Shaping a nanobody against a putative bacterial N-acetyltransferase

The site on this putative bacterial N-acetyltransferase posed a problem of mixed chemistry. Its helices, strands and loops set hydrophobic side chains among charged ones, so a binder had to bury nonpolar surface without stranding a charge. All structures and binding effects here are model predictions, and experiments might disagree.

Target sequence: MTARFQDRRGRTVEVRPYRPEDRESLLQMYRTFDPAHRAQGIPPLHPLRLVEWVDLLTREGLNVVAIHAGRVVGHAVLMPERDGAYELAIFVHQDYQGAGIGARLIEAVLQVGRERGVRRVWLTVEPWNTRAIAAYRRAGFRRTAADPWEEVWELTLDAPTDQSCGS

Starting nanobody sequence: EVKLVESGGGLVQPGGSLRLSCAASGSISDLNYVGWYRQTPGKQRDLVADIIIGDKIIYGDSVKGRFTISRDNTKNTVYLQMNSLKPEDTAVYYCYGRKLFRPAYWGQGTQVTVSS

Co-folded model of the target and the binder:
Amino acid sequence: MTARFQDRRGRTVEVRPYRPEDRESLLQMYRTFDPAHRAQGIPPLHPLRLVEWVDLLTREGLNVVAIHAGRVVGHAVLMPERDGAYELAIFVHQDYQGAGIGARLIEAVLQVGRERGVRRVWLTVEPWNTRAIAAYRRAGFRRTAADPWEEVWELTLDAPTDQSCGS
Amino acid sequence: EVKLVESGGGLVQPGGSLRLSCAASGSISDLNYVGWYRQTPGKQRDLVADIIIGDKIIYGDSVKGRFTISRDNTKNTVYLQMNSLKPEDTAVYYCYGRKLFRPAYWGQGTQVTVSS
């Protein structure tokens, strides 16, 4: 589940499952997010809320990180919901955006989800985030709802064709 | 979409008690955060109490030991029990709910006035 690659700027990036020793580096990545890129107040700005949010995600979710030069530069998480679906969220530090890291995080976290028996995944995305939408579409997500501010995209993982069509 | 409606505000004397209720149109068990903020004119909203995913509770320092937050998932309602009220507790109290990766939902607010 660990993958190393060069991003589009030639940086060597490792994508792998989150480990407890990554906690401080993950927090530091979020503390350095550009406030202008915090869509809808996520990640939280307040220091206590940020720590609680990160600790909740890493405790309850399936988490994957992107590492460059020993530091977390991206994070993807699948968070369980009561109906058995999982919500996907992806965050890449602004200095590393536009370089293919997001797509690799999507691939990795969805693979972790498959291994853990995750069947239904959904996410929200702003309609103007065309780069993220393209990456979700390539990963197999389809749009299921939209309004002017927000789209909902969904993916069903690894249903065998005969089971899906066993009518 | 979750709509939040507060009730139970009013005028009360110092030392008194009030119970605020927040009824949700969607399931409150779908929210990762539910709680209460308050605001006095000209100031930012301050955290009063918050419940995070099931059972972790956080109180603002000025209300610890006097206020208790709870929820009833069968009635789809969040409560704030306010005891030993003081004049500085006078504010508009807002119900708040949030999913982890989406914007917060806010109620319209209910006025609490503590005055002798």

Residues were numbered sequentially along each chain, not by an antibody scheme. Each round changed the incumbent, the best binder so far, and was judged against it.

Round 1. Modeling suggested that, with aspartate in place of Ser29 and phenylalanine in place of Leu100, the binder lost affinity. Ser29, in CDR1, had hydrogen-bonded with the target's Arg82, while Leu100, in CDR3, had lain against the target's Leu56, Leu57 and Met79. The variant could not be placed reliably, so neither change could be singled out, and both were dropped.

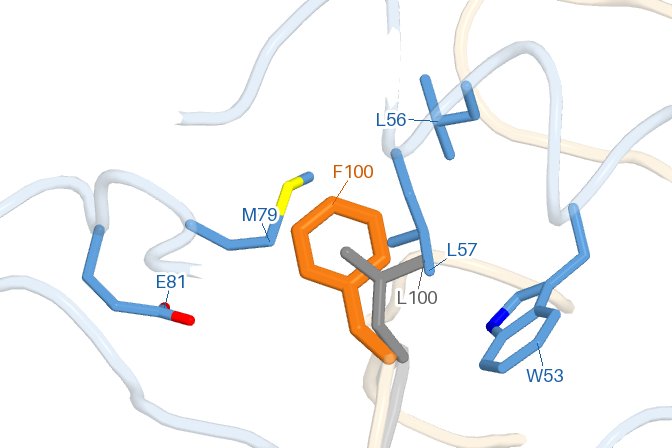
Phenylalanine in place of Leu100 near the target's Trp53, Leu56, Leu57 and Met79, with the old side chain gray, the new one orange and target residues blue. Here and below, any dashes link polar atoms that lie close in one sampled model; the description keeps to bonds found in a majority of the models.

Round 2. With glutamine in place of Arg98 and glycine in place of Arg102, both in CDR3, affinity improved in silico. Arg98 had only grazed the target, whereas the glutamine amide hydrogen-bonded to the backbone of the target's Gln40 and Gly41. Gly102 gave up a salt bridge to the target's Glu150, but the binder's Lys56 gained one to the target's Glu52. The pair, whose shares could not be separated, entered the incumbent.

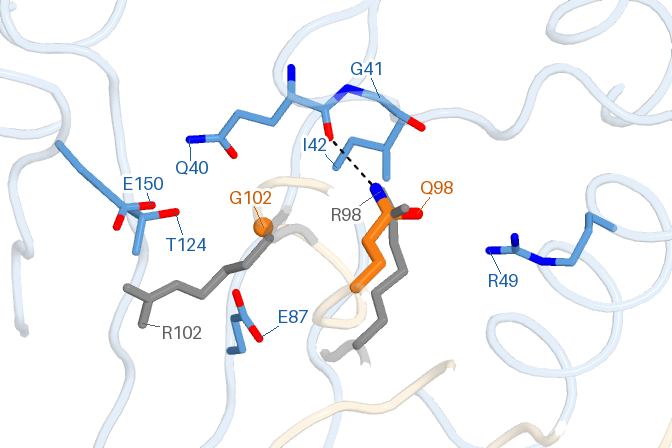
Glutamine and glycine in place of Arg98 and Arg102, with the target's Gln40, Gly41, Ile42 and Glu150.

Round 3. The binder was given alanine in place of Tyr96 and leucine in place of Phe101, and impaired binding was predicted. Alanine forfeited the tyrosine's hydrogen bond to the target's Arg49. Phe101, in CDR3, had occupied a largely hydrophobic pocket formed by the target's Trp53, Leu57, Val77, Met79, Glu87, Ala89 and Phe91. Leucine missed both aromatic partners, a plausible cost, and the incumbent stood.

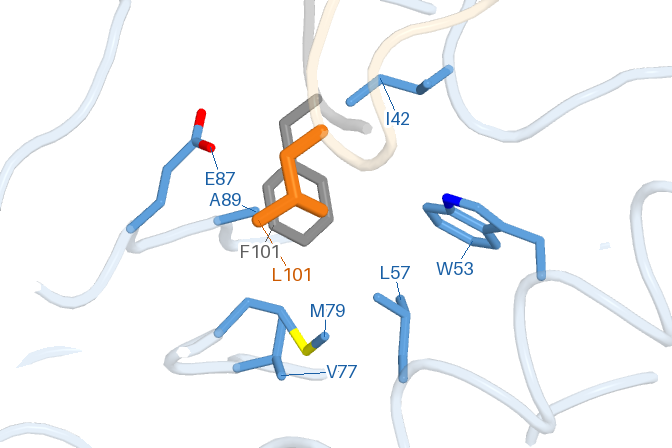
Leucine in place of Phe101, with the target's Trp53, Leu57, Val77 and Met79.

Round 4. The computed effect of alanine in place of Ile52, in CDR2, was favorable. Isoleucine had rested on the target's Glu52, whereas alanine merely brushed the target's Arg49. The binder's Ile58 now packed against that arginine, although its Tyr96 lost the hydrogen bond to it. Removing nonpolar bulk beside charged residues may have let the loop settle. Ala52 was kept.

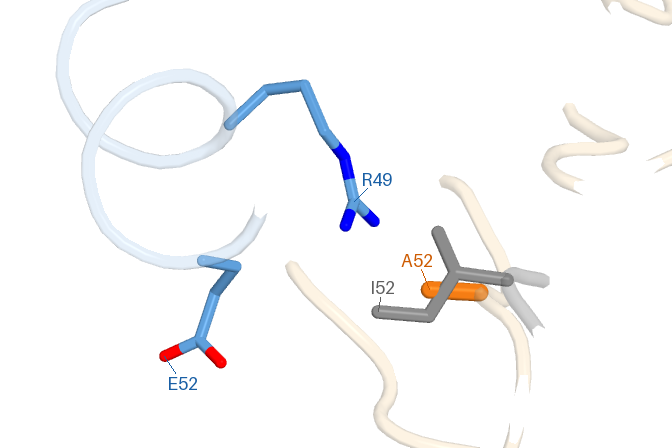
Alanine in place of Ile52, with the target's Arg49 and Glu52.

Round 5. Modeling suggested that, with arginine in place of Phe101, the binder lost a great deal of affinity. No dependable pose emerged. Arginine removed the ring that had filled the target's pocket, and burying its charge among mostly nonpolar side chains was probably costly, even with the target's Glu87 nearby. Phenylalanine stayed.

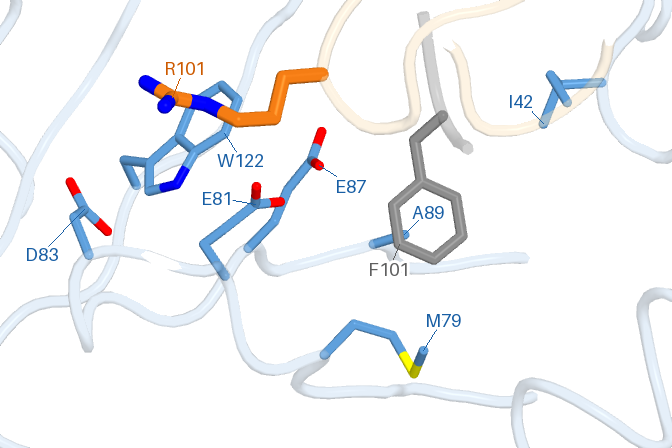
Arginine in place of Phe101, laid onto the earlier design's pose, with the target's Met79, Glu87 and Ala89.

Round 6. With tyrosine in place of Gln98, affinity in silico was on par with the incumbent's. The glutamine by now simply lay against the target's Ile42, and tyrosine kept that contact while reaching the target's Pro44. The position evidently had room for a ring but profited little from it, so glutamine remained.

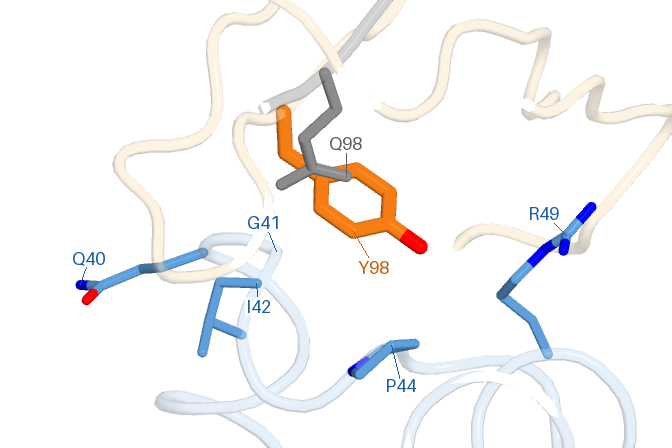
Tyrosine in place of Gln98, with the target's Ile42 and Pro44.

Round 7. The binder received valine in place of both Asp50 and Phe101, and the predicted consequence was severe impairment. Asp50, in CDR2, had formed a salt bridge with the target's Arg49, which valine could not do, and valine was also much smaller than the ring in the pocket. Either loss could have mattered, but the pose was too uncertain to tell. Neither change was kept.

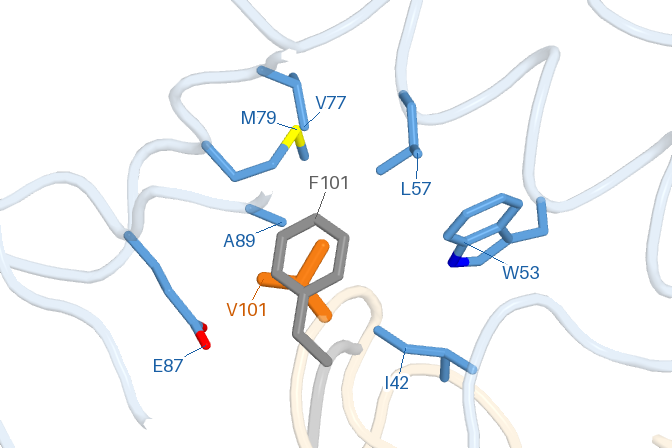
Valine in place of Phe101, with the target's Trp53, Leu57, Val77 and Met79.

Round 8. The modeled effect of glutamate in place of Asp50, together with leucine in place of Phe101, was strongly detrimental. Glutamate preserved the salt bridge to the target's Arg49, while leucine again fell short of the target's Trp53 and Phe91. An underfilled pocket was a likely contributor, though the longer acid may also have fitted poorly. The incumbent was unchanged.

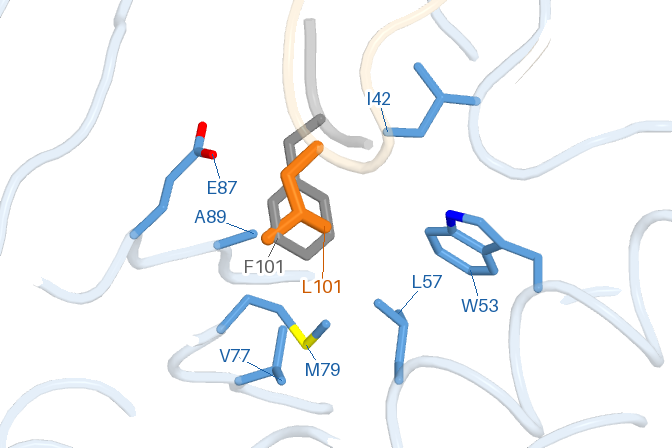
Leucine in place of Phe101, with the target's Trp53, Leu57, Met79 and Ala89.

Round 9. Modeling suggested that, with lysine in place of Tyr59 and glycine in place of Lys99, the binder lost affinity. The new lysine in CDR2 only skimmed the target's Leu48, and the glycine gave up a faint touch on the target's Ile42. Such marginal contacts did not explain the result, though glycine may have loosened CDR3. Both changes were discarded.

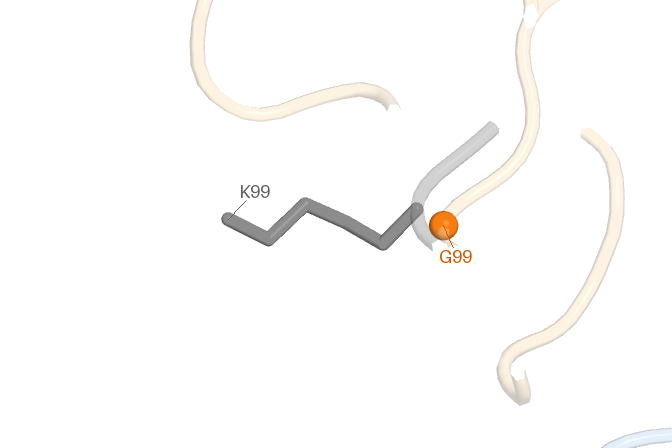
Glycine in place of Lys99, with no target residue close enough to be drawn.

Round 10. With leucine in place of Ile58 and proline in place of Ala104, affinity in silico rose far above the incumbent's. The pose shifted. Leu58, in CDR2, retained contact with the target's Leu48 and Arg49 and added its His46. Pro104 packed against the target's Leu45, where alanine had only grazed its Gln40, and the binder's Gln98 hydrogen-bonded to the backbone of the target's Ile42. Better fit and a stiffer CDR3 may both have helped, and the changes were adopted together.

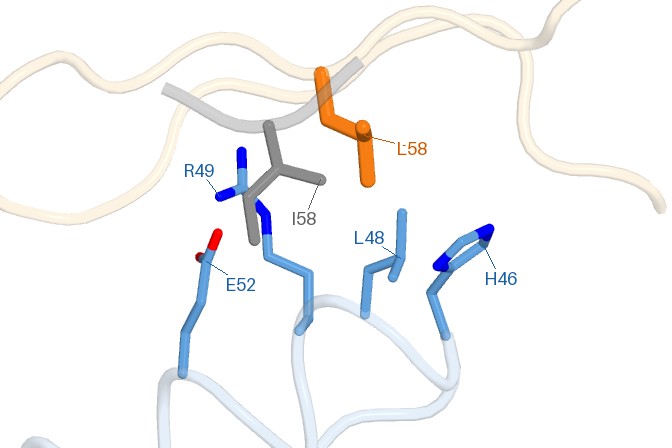
Leucine in place of Ile58, with the target's His46, Leu48 and Arg49.

Round 11. CDR2 was given threonine in place of Asp55 and arginine in place of Lys56, and weaker binding was predicted. Position 55 made no lasting contact in either form. Lys56 had paired with the target's Glu52, but arginine lost that salt bridge and brought its charge close to the target's Arg49. Repulsion was a reasonable explanation, although the change was not tested alone. The incumbent stood.

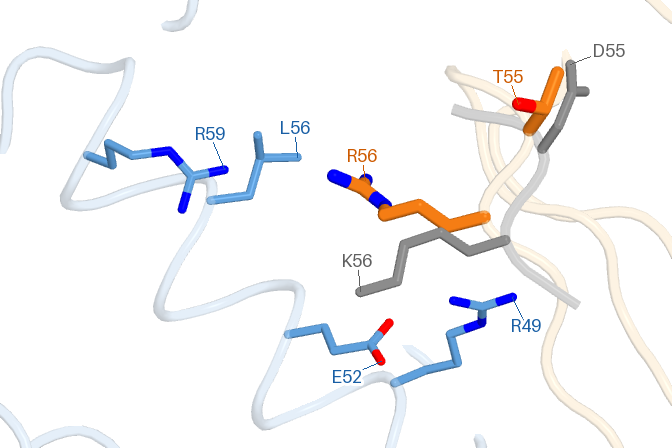
Arginine and threonine in place of Lys56 and Asp55, with the target's Arg49 and Glu52.

Round 12. The computed effect of tyrosine in place of Asn32, with leucine in place of Ile57, was neutral. The tyrosine gave CDR1 a new contact with the target's Leu56, while either side chain at position 57 only brushed the target's Arg49. The added packing brought no evident benefit, and neither change was retained.

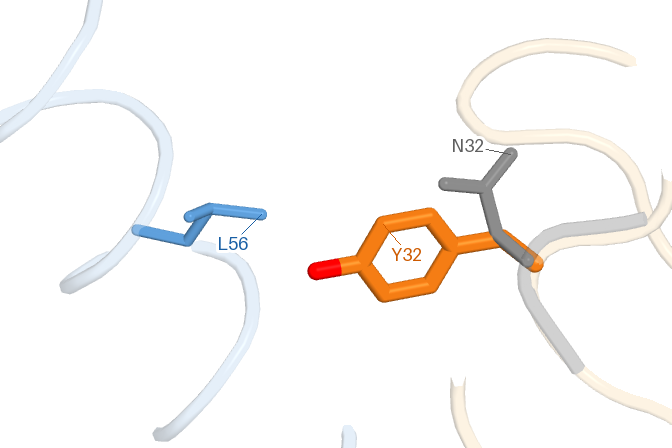
Tyrosine in place of Asn32, with the target's Leu56.

Round 13. Modeling suggested that, with threonine in place of Gln98, the binder lost affinity. The hydrogen bond to the backbone of the target's Ile42 disappeared, as did the packing of the binder's Pro104 on the target's Leu45. Threonine made no persistent contact and was probably too short to reach a loop that glutamine and tyrosine had both touched. Glutamine stayed.

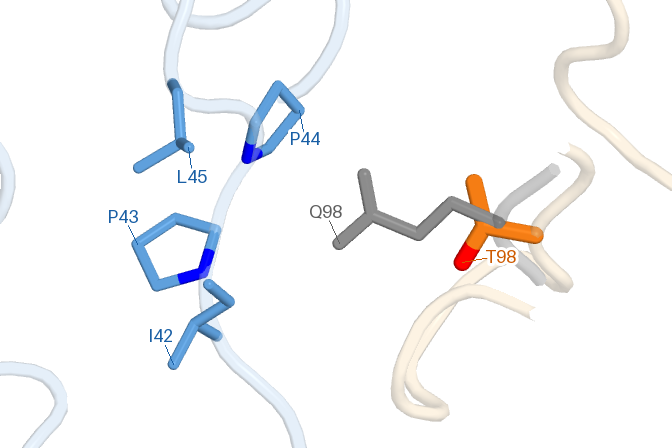
Threonine in place of Gln98, with the target's Ile42, Pro43, Pro44 and Leu45.

Round 14. With tyrosine in place of Asn32 and isoleucine in place of Val34, affinity in silico matched the incumbent's. Tyrosine again met the target's Leu56, and position 34, also in CDR1, remained out of steady contact. The binder's Pro104 slipped off the target's Leu45 at no apparent net cost. Neither change was carried forward.

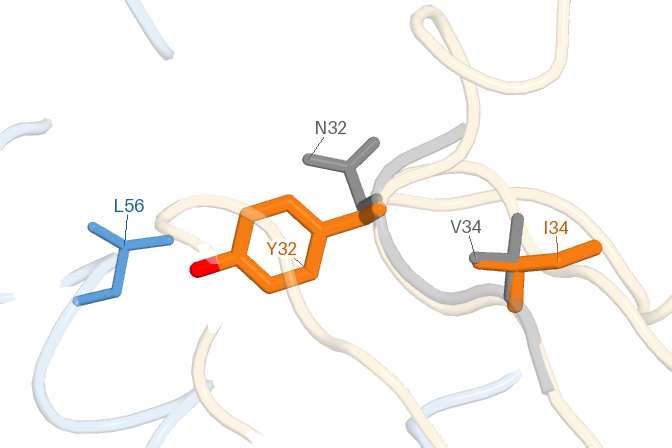
Tyrosine and isoleucine in place of Asn32 and Val34, with the target's Leu56.

Round 15. The binder carried only leucine in place of Ile57, and no net effect on binding was predicted. Both isomers scarcely met the target's Arg49, as suited a peripheral position in CDR2. The binder's Pro104 again left the target's Leu45, suggesting that this contact was not itself decisive. Isoleucine was retained.

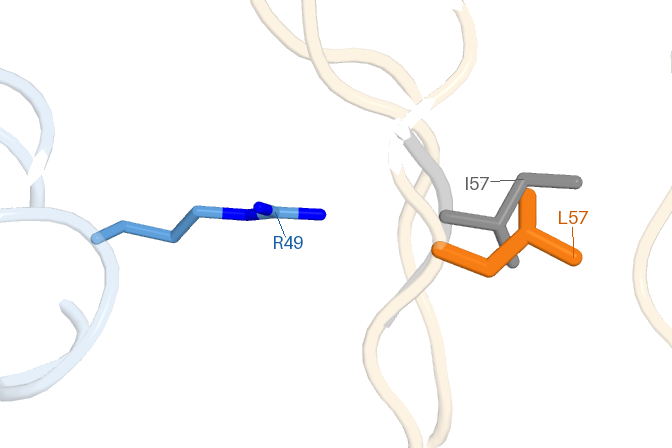
Leucine in place of Ile57, with the target's Arg49.

Round 16. The modeled effect of threonine in place of Ile57, with tyrosine in place of Phe101, was detrimental. Position 57 remained marginal. Tyrosine kept phenylalanine's backbone hydrogen bond with the target's Ile42 but lost contact with its Trp53 and Val77. The hydroxyl may have unseated the ring in this nonpolar pocket, though a cost from threonine could not be excluded. The incumbent held.

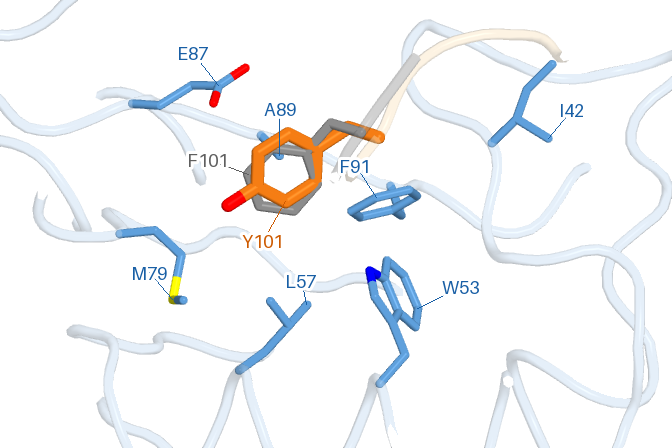
Tyrosine in place of Phe101, with the target's Ile42, Trp53, Leu57 and Phe91.

Round 17. Modeling suggested that, with phenylalanine in place of Tyr33, the binder lost affinity. This CDR1 ring still lay against the target's Pro44 and Arg49, and it additionally reached the target's Trp53. The contacts therefore did not account for the decline, although the change removed only a hydroxyl. Tyrosine was kept.

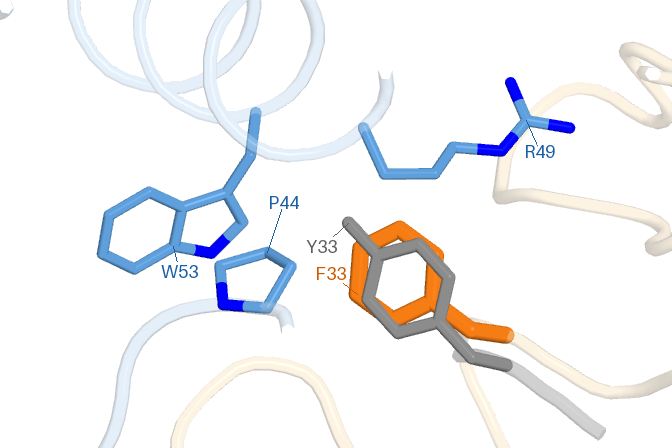
Phenylalanine in place of Tyr33, with the target's Pro44, Arg49 and Trp53.

Round 18. With valine in place of Phe101 and glycine in place of Pro104, affinity in silico fell far below the incumbent's. Valine lost the target's Trp53, Val77 and Phe91, along with the backbone hydrogen bond to its Ile42. Glycine left the target's Leu45 and only grazed its Gly41. An emptier pocket and a more flexible loop probably compounded each other, and both changes were rejected.

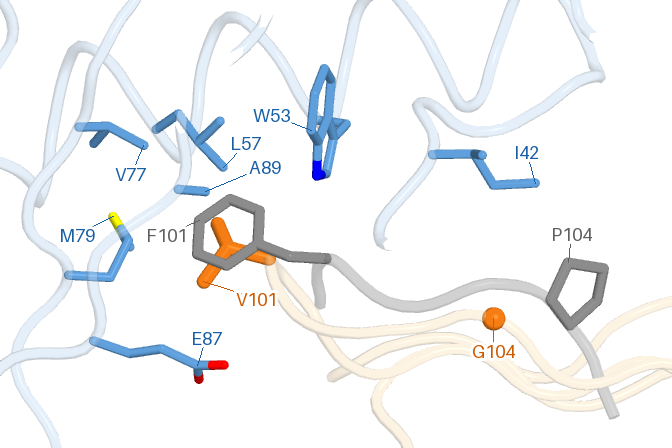
Valine and glycine in place of Phe101 and Pro104, with the target's Ile42, Trp53, Val77 and Met79.

The best design was the one from round 10, carrying Ala52, Leu58, Gln98, Gly102 and Pro104. It was predicted to bind far better than the starting nanobody, and its interface was modeled with confidence.

Final sequence: EVKLVESGGGLVQPGGSLRLSCAASGSISDLNYVGWYRQTPGKQRDLVADIAIGDKILYGDSVKGRFTISRDNTKNTVYLQMNSLKPEDTAVYYCYGQKLFGPPYWGQGTQVTVSS

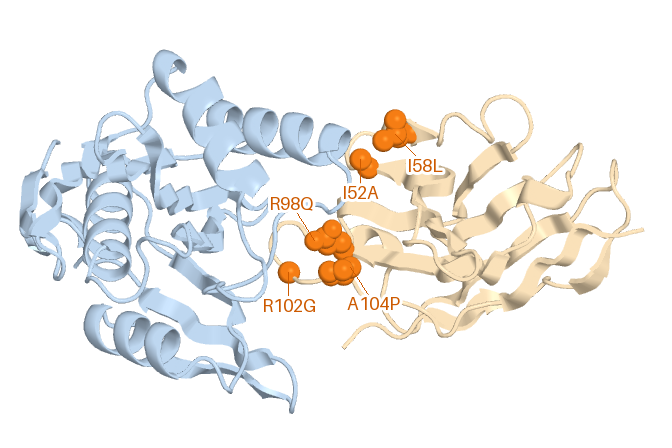
The final complex, with the target pale blue, the binder pale orange and side chains differing from the start as orange spheres.

The predictions favored phenylalanine at binder position 101, filling the target's pocket between Trp53 and Phe91, with Leu100 packed alongside. Every variant with a smaller, charged or hydroxyl-bearing residue at 101 fared worse, although only arginine was tested alone.

Along the target's helix, the favored binder offered complementary charges, Asp50 for the target's Arg49 and Lys56 for its Glu52. It surrounded that arginine with a small side chain at 52, leucine at 58 and tyrosine, rather than phenylalanine, at 33. Against the target's loop from Gly41 to His46, the predictions favored a side chain with reach at 98, such as glutamine, and a CDR3 containing Gly102 and Pro104, though each of those two arrived with another change.

Extra packing from position 32 offered no predicted gain. The features to avoid, on these predictions, were an underfilled or polar-filled pocket, positive charge beside the target's Arg49, bulk at binder position 52 and a short side chain at 98.